Client: My target is POP5, a protein subunit of ribonuclease P/MRP, from Osteoglossocephalai: MVRLKSRYLLCEVCVSDRSNLLLLDDRAIYTATKAAVARAHGDYGAALSSLGFSVKYLNAHTGIVFLRCRKSHYRLIWSALPFIASLENRGQRVPCFLNCLHVGGTIRTCQKYLVRYNTQQLHRMLPFCQSEAERSEIRKSLLSCTLKKEADDVDEEEDD

My starting design is a 64-residue minibinder: GDEGPTFLRAWITEFKNSDDEEFKRRLKRHFELFLEELDDEDDDEELRELIEEFQREIAAWEAS

Backbone model:
């Protein structure tokens, strides 16, 4: 029996117009990623990297996505991500790029990283707030991150 | 595994040939993550040489 280990790529889909985030879906990301791998590494690399590759989580409101990869081939996928310049949904091209934030061994580890990342980003915004209303919204978001962290029991299967 | 030297060469080549400033910033960010995720099993001389080359290319770009 072959034991297969996974890696999870925590990525943020960045778009110039946030309304375009609503056009994201798992298939668009999957297709764009496989195409990028084929361009960067040829058909053999694309075939090899497709084994065990899936989009495990996508939040279209934030652009956060987790890509599940086999440990043995995740660098093929990861190295191709910078070349993604757009996604396609129902024939509509959405200019974007993927910013890989973290490589983790489990979804839980990636989620913990994401909470820290979001907390840091919110703290970086506080000095630039121009009103108490803006500051209050950021404080509410920080509290939400804390509550989400405490209630975070997302249990993904072990991929070994 | 020899994927590390292979994709680093591709990244360096594309970095040097591109006029797209955002693309260069994306490559730099991914390279920085690569450096954070290195482990002792990735330690080979060719890989180290490519890392140093890309660091020089990024530095030259940032100075321009």
């Amino acid at each position: 029996m072959v034991r297969l280990k996974s890696r999870y790529l925590l990525c943020e889909v960045c778009v110039s117009d946030r309304s375009n985030l609503l056009l994201l879906d798992d298939r668009a990301i999957y297709t764009a990623t496989k195409a990028a791998v084929a361009r960067a590494h040829g058909d053999y690399g694309a075939a090899l990297s497709s084994l065990g590759f899936s989009v495990k989580y996508l939040n279209a409101h934030t652009g956060i996505v987790f890509l599940r990869c086999r440990k043995s081939h995740y660098r093929l996928i990861w190295s191709a991500l910078p070349f993604i310049a757009s996604l396609e949904n129902r024939g509509q091209r959405v200019p974007c790029f993927l910013n890989c934030l973290h490589v983790g061994g489990t979804i839980r580890t990636c989620q913990k990283y994401l909470v820290r990342y979001n907390t840091q980003q919110l703290h970086r915004m506080l000095p630039f707030c121009q009103s108490e209303a803006e500051r209050s919204e950021i404080r509410k978001s920080l509290l939400s991150c804390t509550l989400k962290k405490e209630a975070d029991d997302v249990d993904e299967e072990e991929d070994d | 595994g020899d994927e590390g030297p292979t994709f680093l060469r591709a990244w360096i080549t594309e970095f040097k040939n591109s006029d797209d400033e955002e693309f260069k910033r994306r490559l730099k960010r991914h390279f920085e993550l690569f450096l954070e995720e290195l482990d002792d099993e990735d330690d080979d001389e060719e890989l180290r040489e490519l890392i140093e080359e890309f660091q020089r290319e990024i530095a030259a770009w940032e100075a321009s």

How does it sit?

Consultant: Two binder helices meet the target. On the first, Phe7, Trp11 and Glu14 cover a target helix bearing Trp78, Ser79 and Phe83. The second lies over Trp78 and Pro82 and reaches the strand from Phe97 to Val103, while binder Asp42, in a loop, pairs with target Arg75. All structures and outcomes here come from comparing computed models, not from measurement.

Client: Does the swap R26Y make it a weaker binder?

Consultant: Yes, it is predicted to be weaker. Binder Arg26 hydrogen-bonds to the backbone of target Pro82 and leans on Phe97, whereas the tyrosine variant has no reliable placement. A rigid ring probably cannot reproduce arginine's flexible reach. The starting design remains the baseline, our best so far.

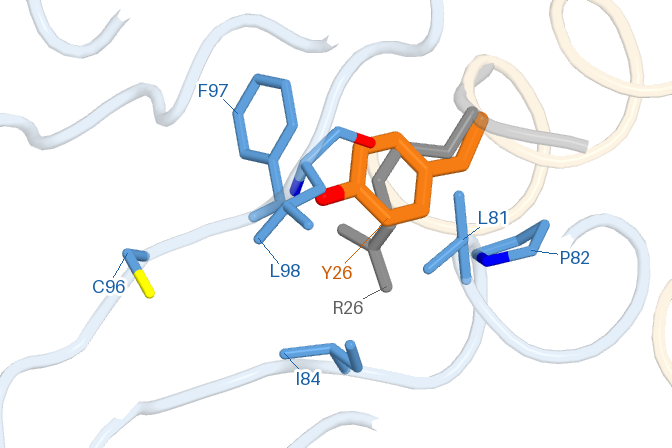
R26Y overlaid on the earlier pose near target Pro82 and Phe97, with the old side chain gray, the new one orange and target residues blue. The close-ups each come from a single predicted structure, whose polar contacts are dashed; only those that persist from model to model count as bonds in the text.

Client: Is E22A with F34V an upgrade?

Consultant: No, a predicted downgrade. Binder Glu22 rests against target Phe97, and Phe34 against Trp78. With both shortened, the pose becomes uncertain. Lost contact surface could explain that, but I cannot tell which swap matters.

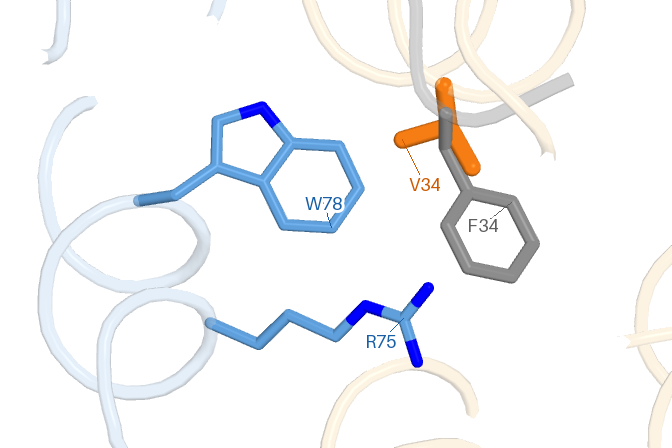
F34V beside target Arg75 and Trp78.

Client: Would you expect E3D to help it engage the target?

Consultant: No, predicted engagement is about the same. Binder Glu3 touches target Leu76, and so does the shorter aspartate, so side-chain length seems to matter little here. The baseline stands.

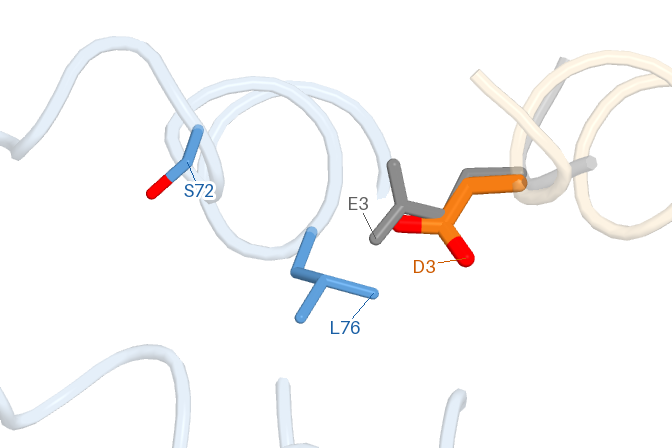
E3D near target Ser72 and Leu76.

Client: Does E37I weaken binding?

Consultant: Yes, in the prediction. Binder Glu37 lies against target Val103, and the isoleucine variant finds no convincing pose. Isoleucine might seem a natural partner for valine, but target Tyr74 and Arg75 are also nearby and may prefer an acidic neighbour.

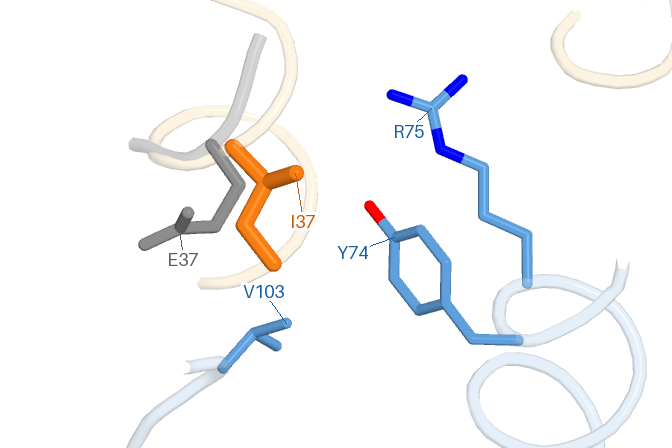
E37I overlaid on the earlier pose, with target Tyr74, Arg75 and Val103.

Client: Is R26Q plus R29H an improvement?

Consultant: No, the models rate it a step down. The binder's arginines hydrogen-bond to the target's Pro82 backbone and Asn99, respectively, and without them the placement is unreliable. Having seen R26Y, I suspect the loss of Arg26, though this pair cannot establish that.

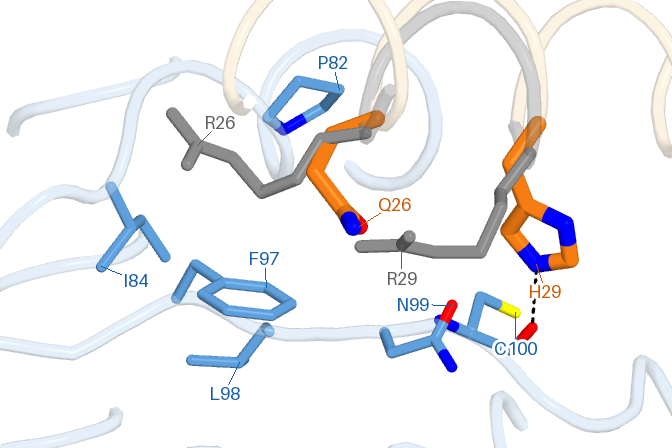
R26Q and R29H near target Pro82, Phe97, Asn99 and Cys100.

Client: Should A10Y with E37D help?

Consultant: Yes, it is expected to help. Binder Ala10 has no lasting contact, while tyrosine reaches target Ala40 and Phe83. Binder Asp37 trades glutamate's Val103 contact for a hydrogen bond to target Tyr74 and a salt bridge to Arg75, although binder Glu22 leaves Phe97. Either the added ring or the repositioned charge could account for the gain. Both enter the baseline.

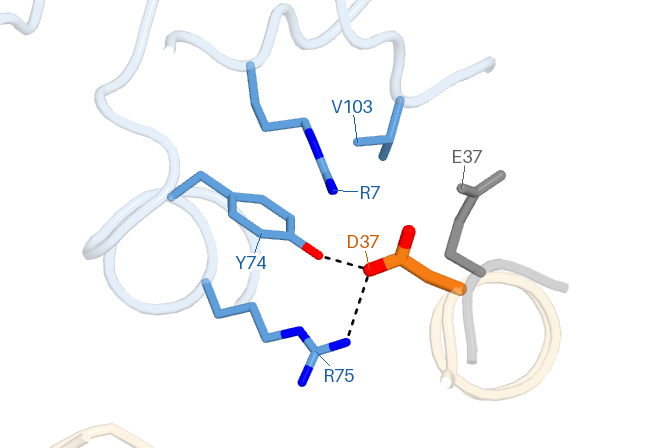
E37D among target Tyr74, Arg75 and Val103.

Client: Does H30N make that a weaker binder?

Consultant: Not weaker; predicted to be stronger, in fact. Binder His30 hydrogen-bonds to the backbone of target Trp78 and touches that residue, Pro82 and Cys100. Asparagine simply hydrogen-bonds to Trp78, but its neighbours gain: binder Leu33 reaches Val103, and Asp37 settles against Tyr74 and Trp78. The smaller side chain may let the helix seat better. Asn30 is kept.

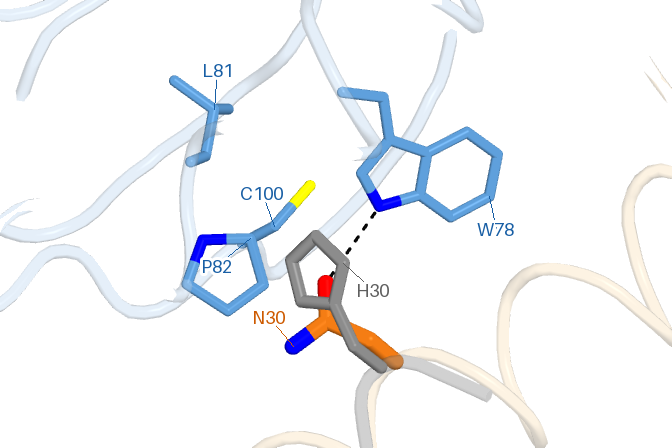
H30N beside target Trp78, Pro82 and Cys100.

Client: Is F23Y with D37M an upgrade?

Consultant: No, a large predicted downgrade, with no dependable pose. Binder Phe23 sits on target Pro82 and Phe83, where an added hydroxyl may fit poorly. Methionine cannot replace Asp37's salt bridge to target Arg75 or its side-chain hydrogen bonding. That echoes E37I, but either swap could contribute.

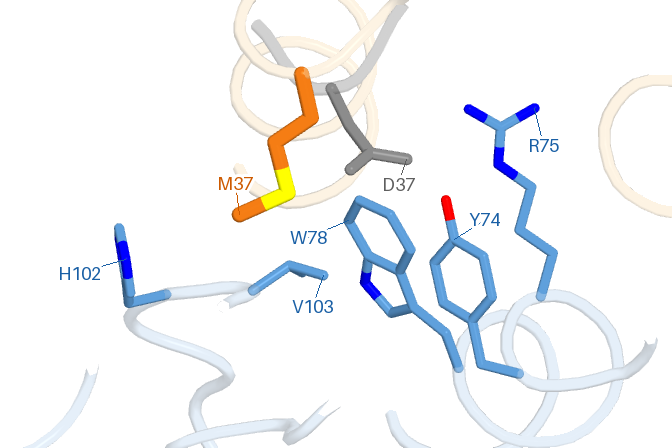
D37M overlaid on the earlier pose, with target Tyr74, Arg75 and Trp78.

Client: Would F23L with R29H aid engagement?

Consultant: Yes, the prediction says it should. Binder Leu23 keeps phenylalanine's contact with target Phe83 but leaves Pro82. Binder Arg29 only grazes Leu101 and Tyr113 in this baseline, whereas histidine hydrogen-bonds to Asn99 and the Cys100 backbone. Binder Arg26 regains the Pro82 backbone, Leu27 meets Phe83 and Asn30 meets Pro82, while Leu33 loses His102. Both swaps carry forward with shared credit, and histidine's acceptance here adds to my suspicion of R26Q.

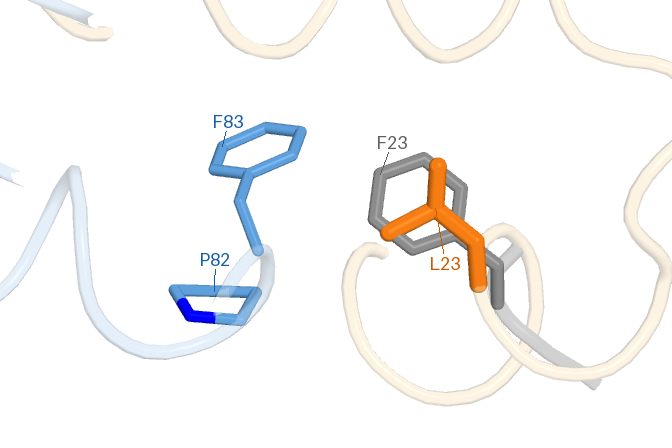
F23L next to target Pro82 and Phe83.

Client: Do G1M and F34Y weaken it?

Consultant: Yes, modelled binding is weaker. Binder Gly1 brushes target Ser72, and methionine finds no stable partner. Binder Tyr34 touches Arg75 and Trp78 just as phenylalanine does, so its hydroxyl brings no evident benefit. Binder Leu23 gains Pro82 and Leu33 loses Val103, which leaves the cause unclear.

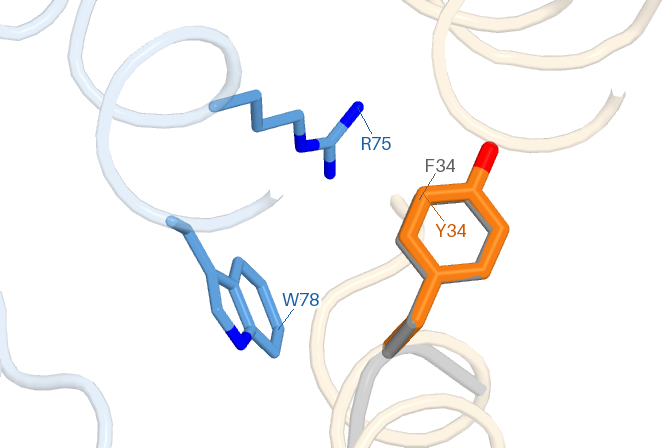
F34Y beside target Arg75 and Trp78.

Client: Is G1L with L33E a step up?

Consultant: No, it is a steep step down in the models, and the pose is unresolved. Binder Gly1 is peripheral, but Leu33 nestles among target Trp78, Cys100 and Val103. Burying a charge in that hydrophobic patch would be costly, so L33E is the likelier cause, although it is not isolated.

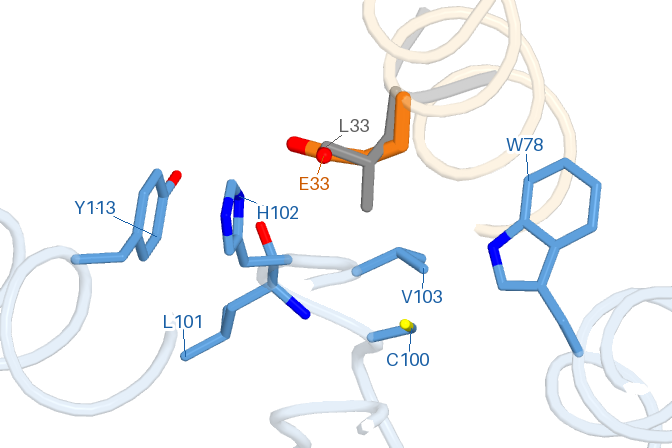
L33E among target Trp78, Cys100 and Val103.

Client: Would you expect Y10H and D42E to help?

Consultant: No, I would expect them to hinder engagement. Binder His10 retains target Phe83 but loses tyrosine's contact with Ala40, while Glu42 preserves the salt bridge to Arg75. Among other shifts, binder Leu33 loses Val103 and Asp37 loses Trp78. The smaller ring may cover too little, though the longer acid could also play a part.

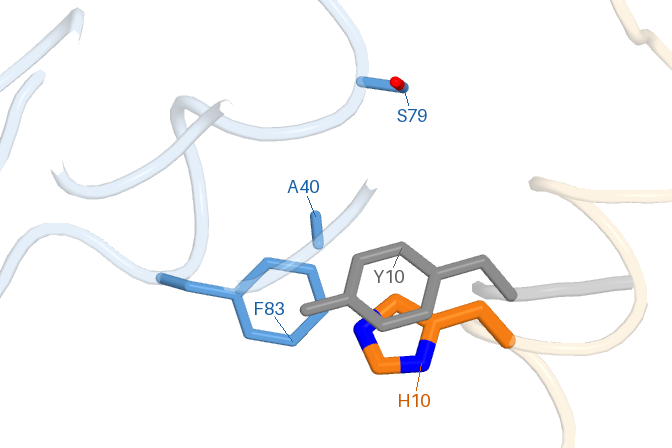
Y10H near target Ala40, Ser79 and Phe83.

Client: Is the binder weaker with N30A and L33A?

Consultant: Yes, far weaker by prediction. Binder Ala30 cannot make asparagine's hydrogen bond to target Trp78, and Ala33 keeps Trp78 but falls short of Cys100 and Val103. Binder Trp11 also loses Trp78, and His29 its bond to the Cys100 backbone. Together, the alanines appear to hollow out the centre of the interface.

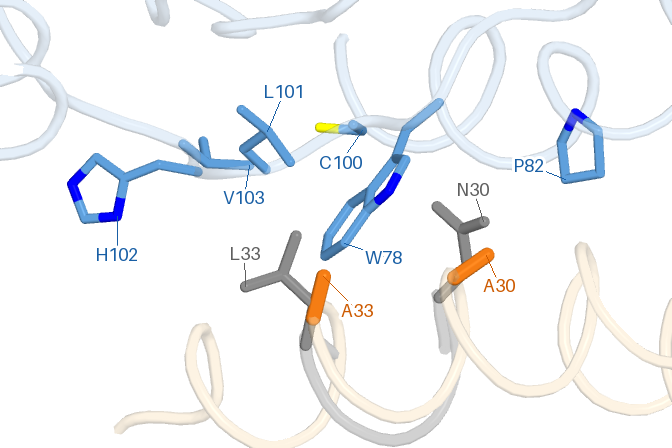
N30A and L33A facing target Trp78, Pro82, Cys100 and Val103.

Client: Is L33P an upgrade?

Consultant: No, a major computed downgrade. Binder Pro33 touches target Trp78 and Leu101 but gives up leucine's Cys100 and Val103 contacts, and His29 again loses the Cys100 backbone. New contacts elsewhere do not compensate. Proline lacks a backbone NH, so it probably strains the helix as well as underfilling the patch.

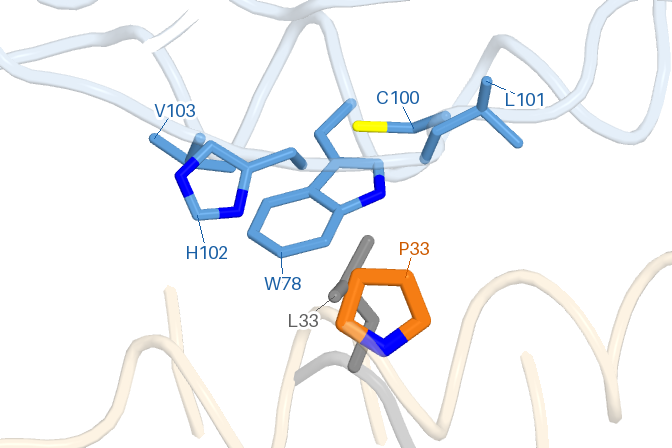
L33P near target Trp78, Cys100, Leu101 and Val103.

Client: Should E3A with F34V improve engagement?

Consultant: No, it seems unaffected in the models, so the baseline stays. Binder position 3 skims target Ser72 and Leu76 either way. Binder Val34 keeps Trp78 but loses phenylalanine's Arg75 contact, so the ring looks dispensable here. That casts suspicion on E22A in the earlier pairing, although the baseline has changed since.

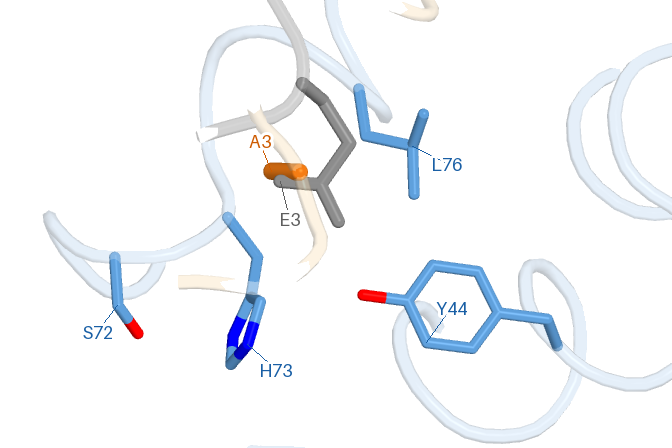
E3A near target Ser72, His73 and Leu76.

Client: Does L38D weaken binding?

Consultant: Yes, the predicted weakening is large. Binder Leu38 has only a glancing contact with target Arg75, and aspartate forms no lasting one. Binder Leu33 loses Val103, Asp37 loses Trp78, and Asn30's hydrogen bond shifts to the Trp78 backbone. Leucine's own contact cannot explain so much; perhaps it supports the binder's fold just beyond the second helix.

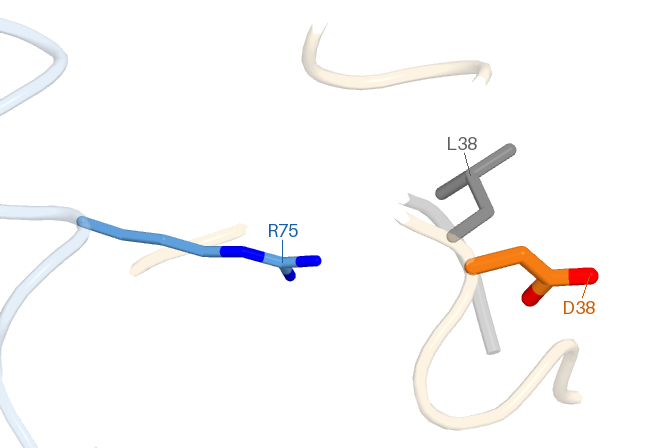
L38D near target Arg75.

Client: Is G1H with Y10I an improvement?

Consultant: No, it is predicted to be worse. Binder His1 loses glycine's faint touch on target Ser72, while Ile10 meets Ala40 and Phe83 as tyrosine does. The contacts do not explain the decline. Tyrosine's broad face may fit better, but His1 could also be responsible.

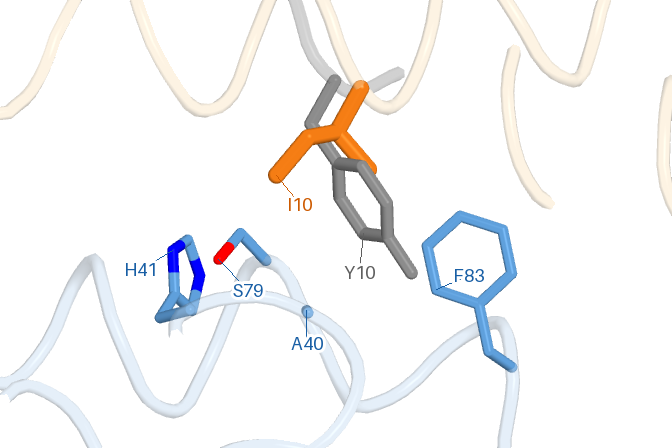
Y10I beside target Ala40, His41 and Phe83.

Client: Would you expect T6I with F7P to help?

Consultant: Yes, it should help, according to the models. Binder Thr6 has no consistent partner, whereas isoleucine lies against target Leu76. Binder Pro7 keeps phenylalanine's contacts with Arg75 and Ser79. Binder Glu3 now hydrogen-bonds to His73, and the Gly4 backbone to Arg75. Helices tolerate proline better near their start, so this end may be reseating, but neither swap can claim sole credit. Both join the baseline.

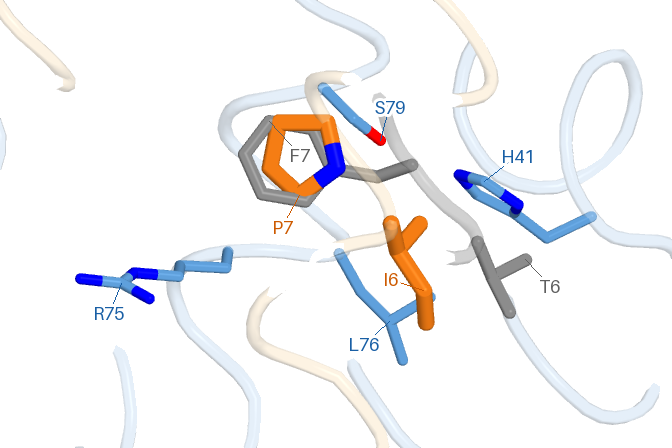
T6I and F7P near target Arg75, Leu76 and Ser79.

Client: Which design is best overall?

Consultant: That one, carrying T6I, F7P, A10Y, F23L, R29H, H30N and E37D. Its predicted binding is far better than the starting design's, and its interface is modelled with confidence.

Its sequence is: GDEGPIPLRYWITEFKNSDDEELKRRLKHNFELFLEDLDDEDDDEELRELIEEFQREIAAWEAS

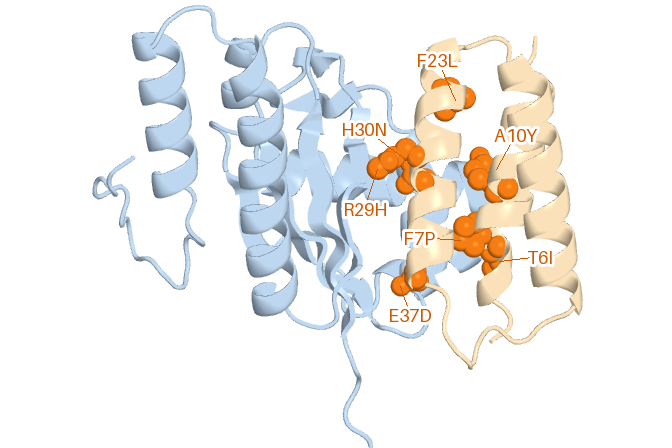
The whole final complex, with the target pale blue, the binder pale orange and side chains that differ from the start as orange spheres.

Client: So what does this target want from a binder?

Consultant: The predictions favor hydrophobic cover for the target's Leu76, Trp78, Pro82 and Phe83. Binder Ile6, Pro7, Tyr10, Trp11, Leu23 and Leu27 supply it, while Leu33 spans Trp78 and the strand through Val103. Trp11 and Leu27 are never varied, so their role rests on contacts alone.

Around that cover, the models favor well-placed polar groups on the binder: Arg26 for the target's Pro82 backbone, His29 for Asn99 and Cys100, a compact Asn30 for Trp78, and Asp37 for Tyr74 and Arg75, with Asp42 also pairing with Arg75. Binder position 3 appears forgiving, and position 34 can accept a smaller hydrophobic residue.

They argue against tyrosine at binder position 26, a nonpolar residue at 37, proline at 33 and aspartate in place of Leu38. With less certainty, because those swaps come in pairs, they also discourage charging or shrinking Leu33 and replacing Tyr10.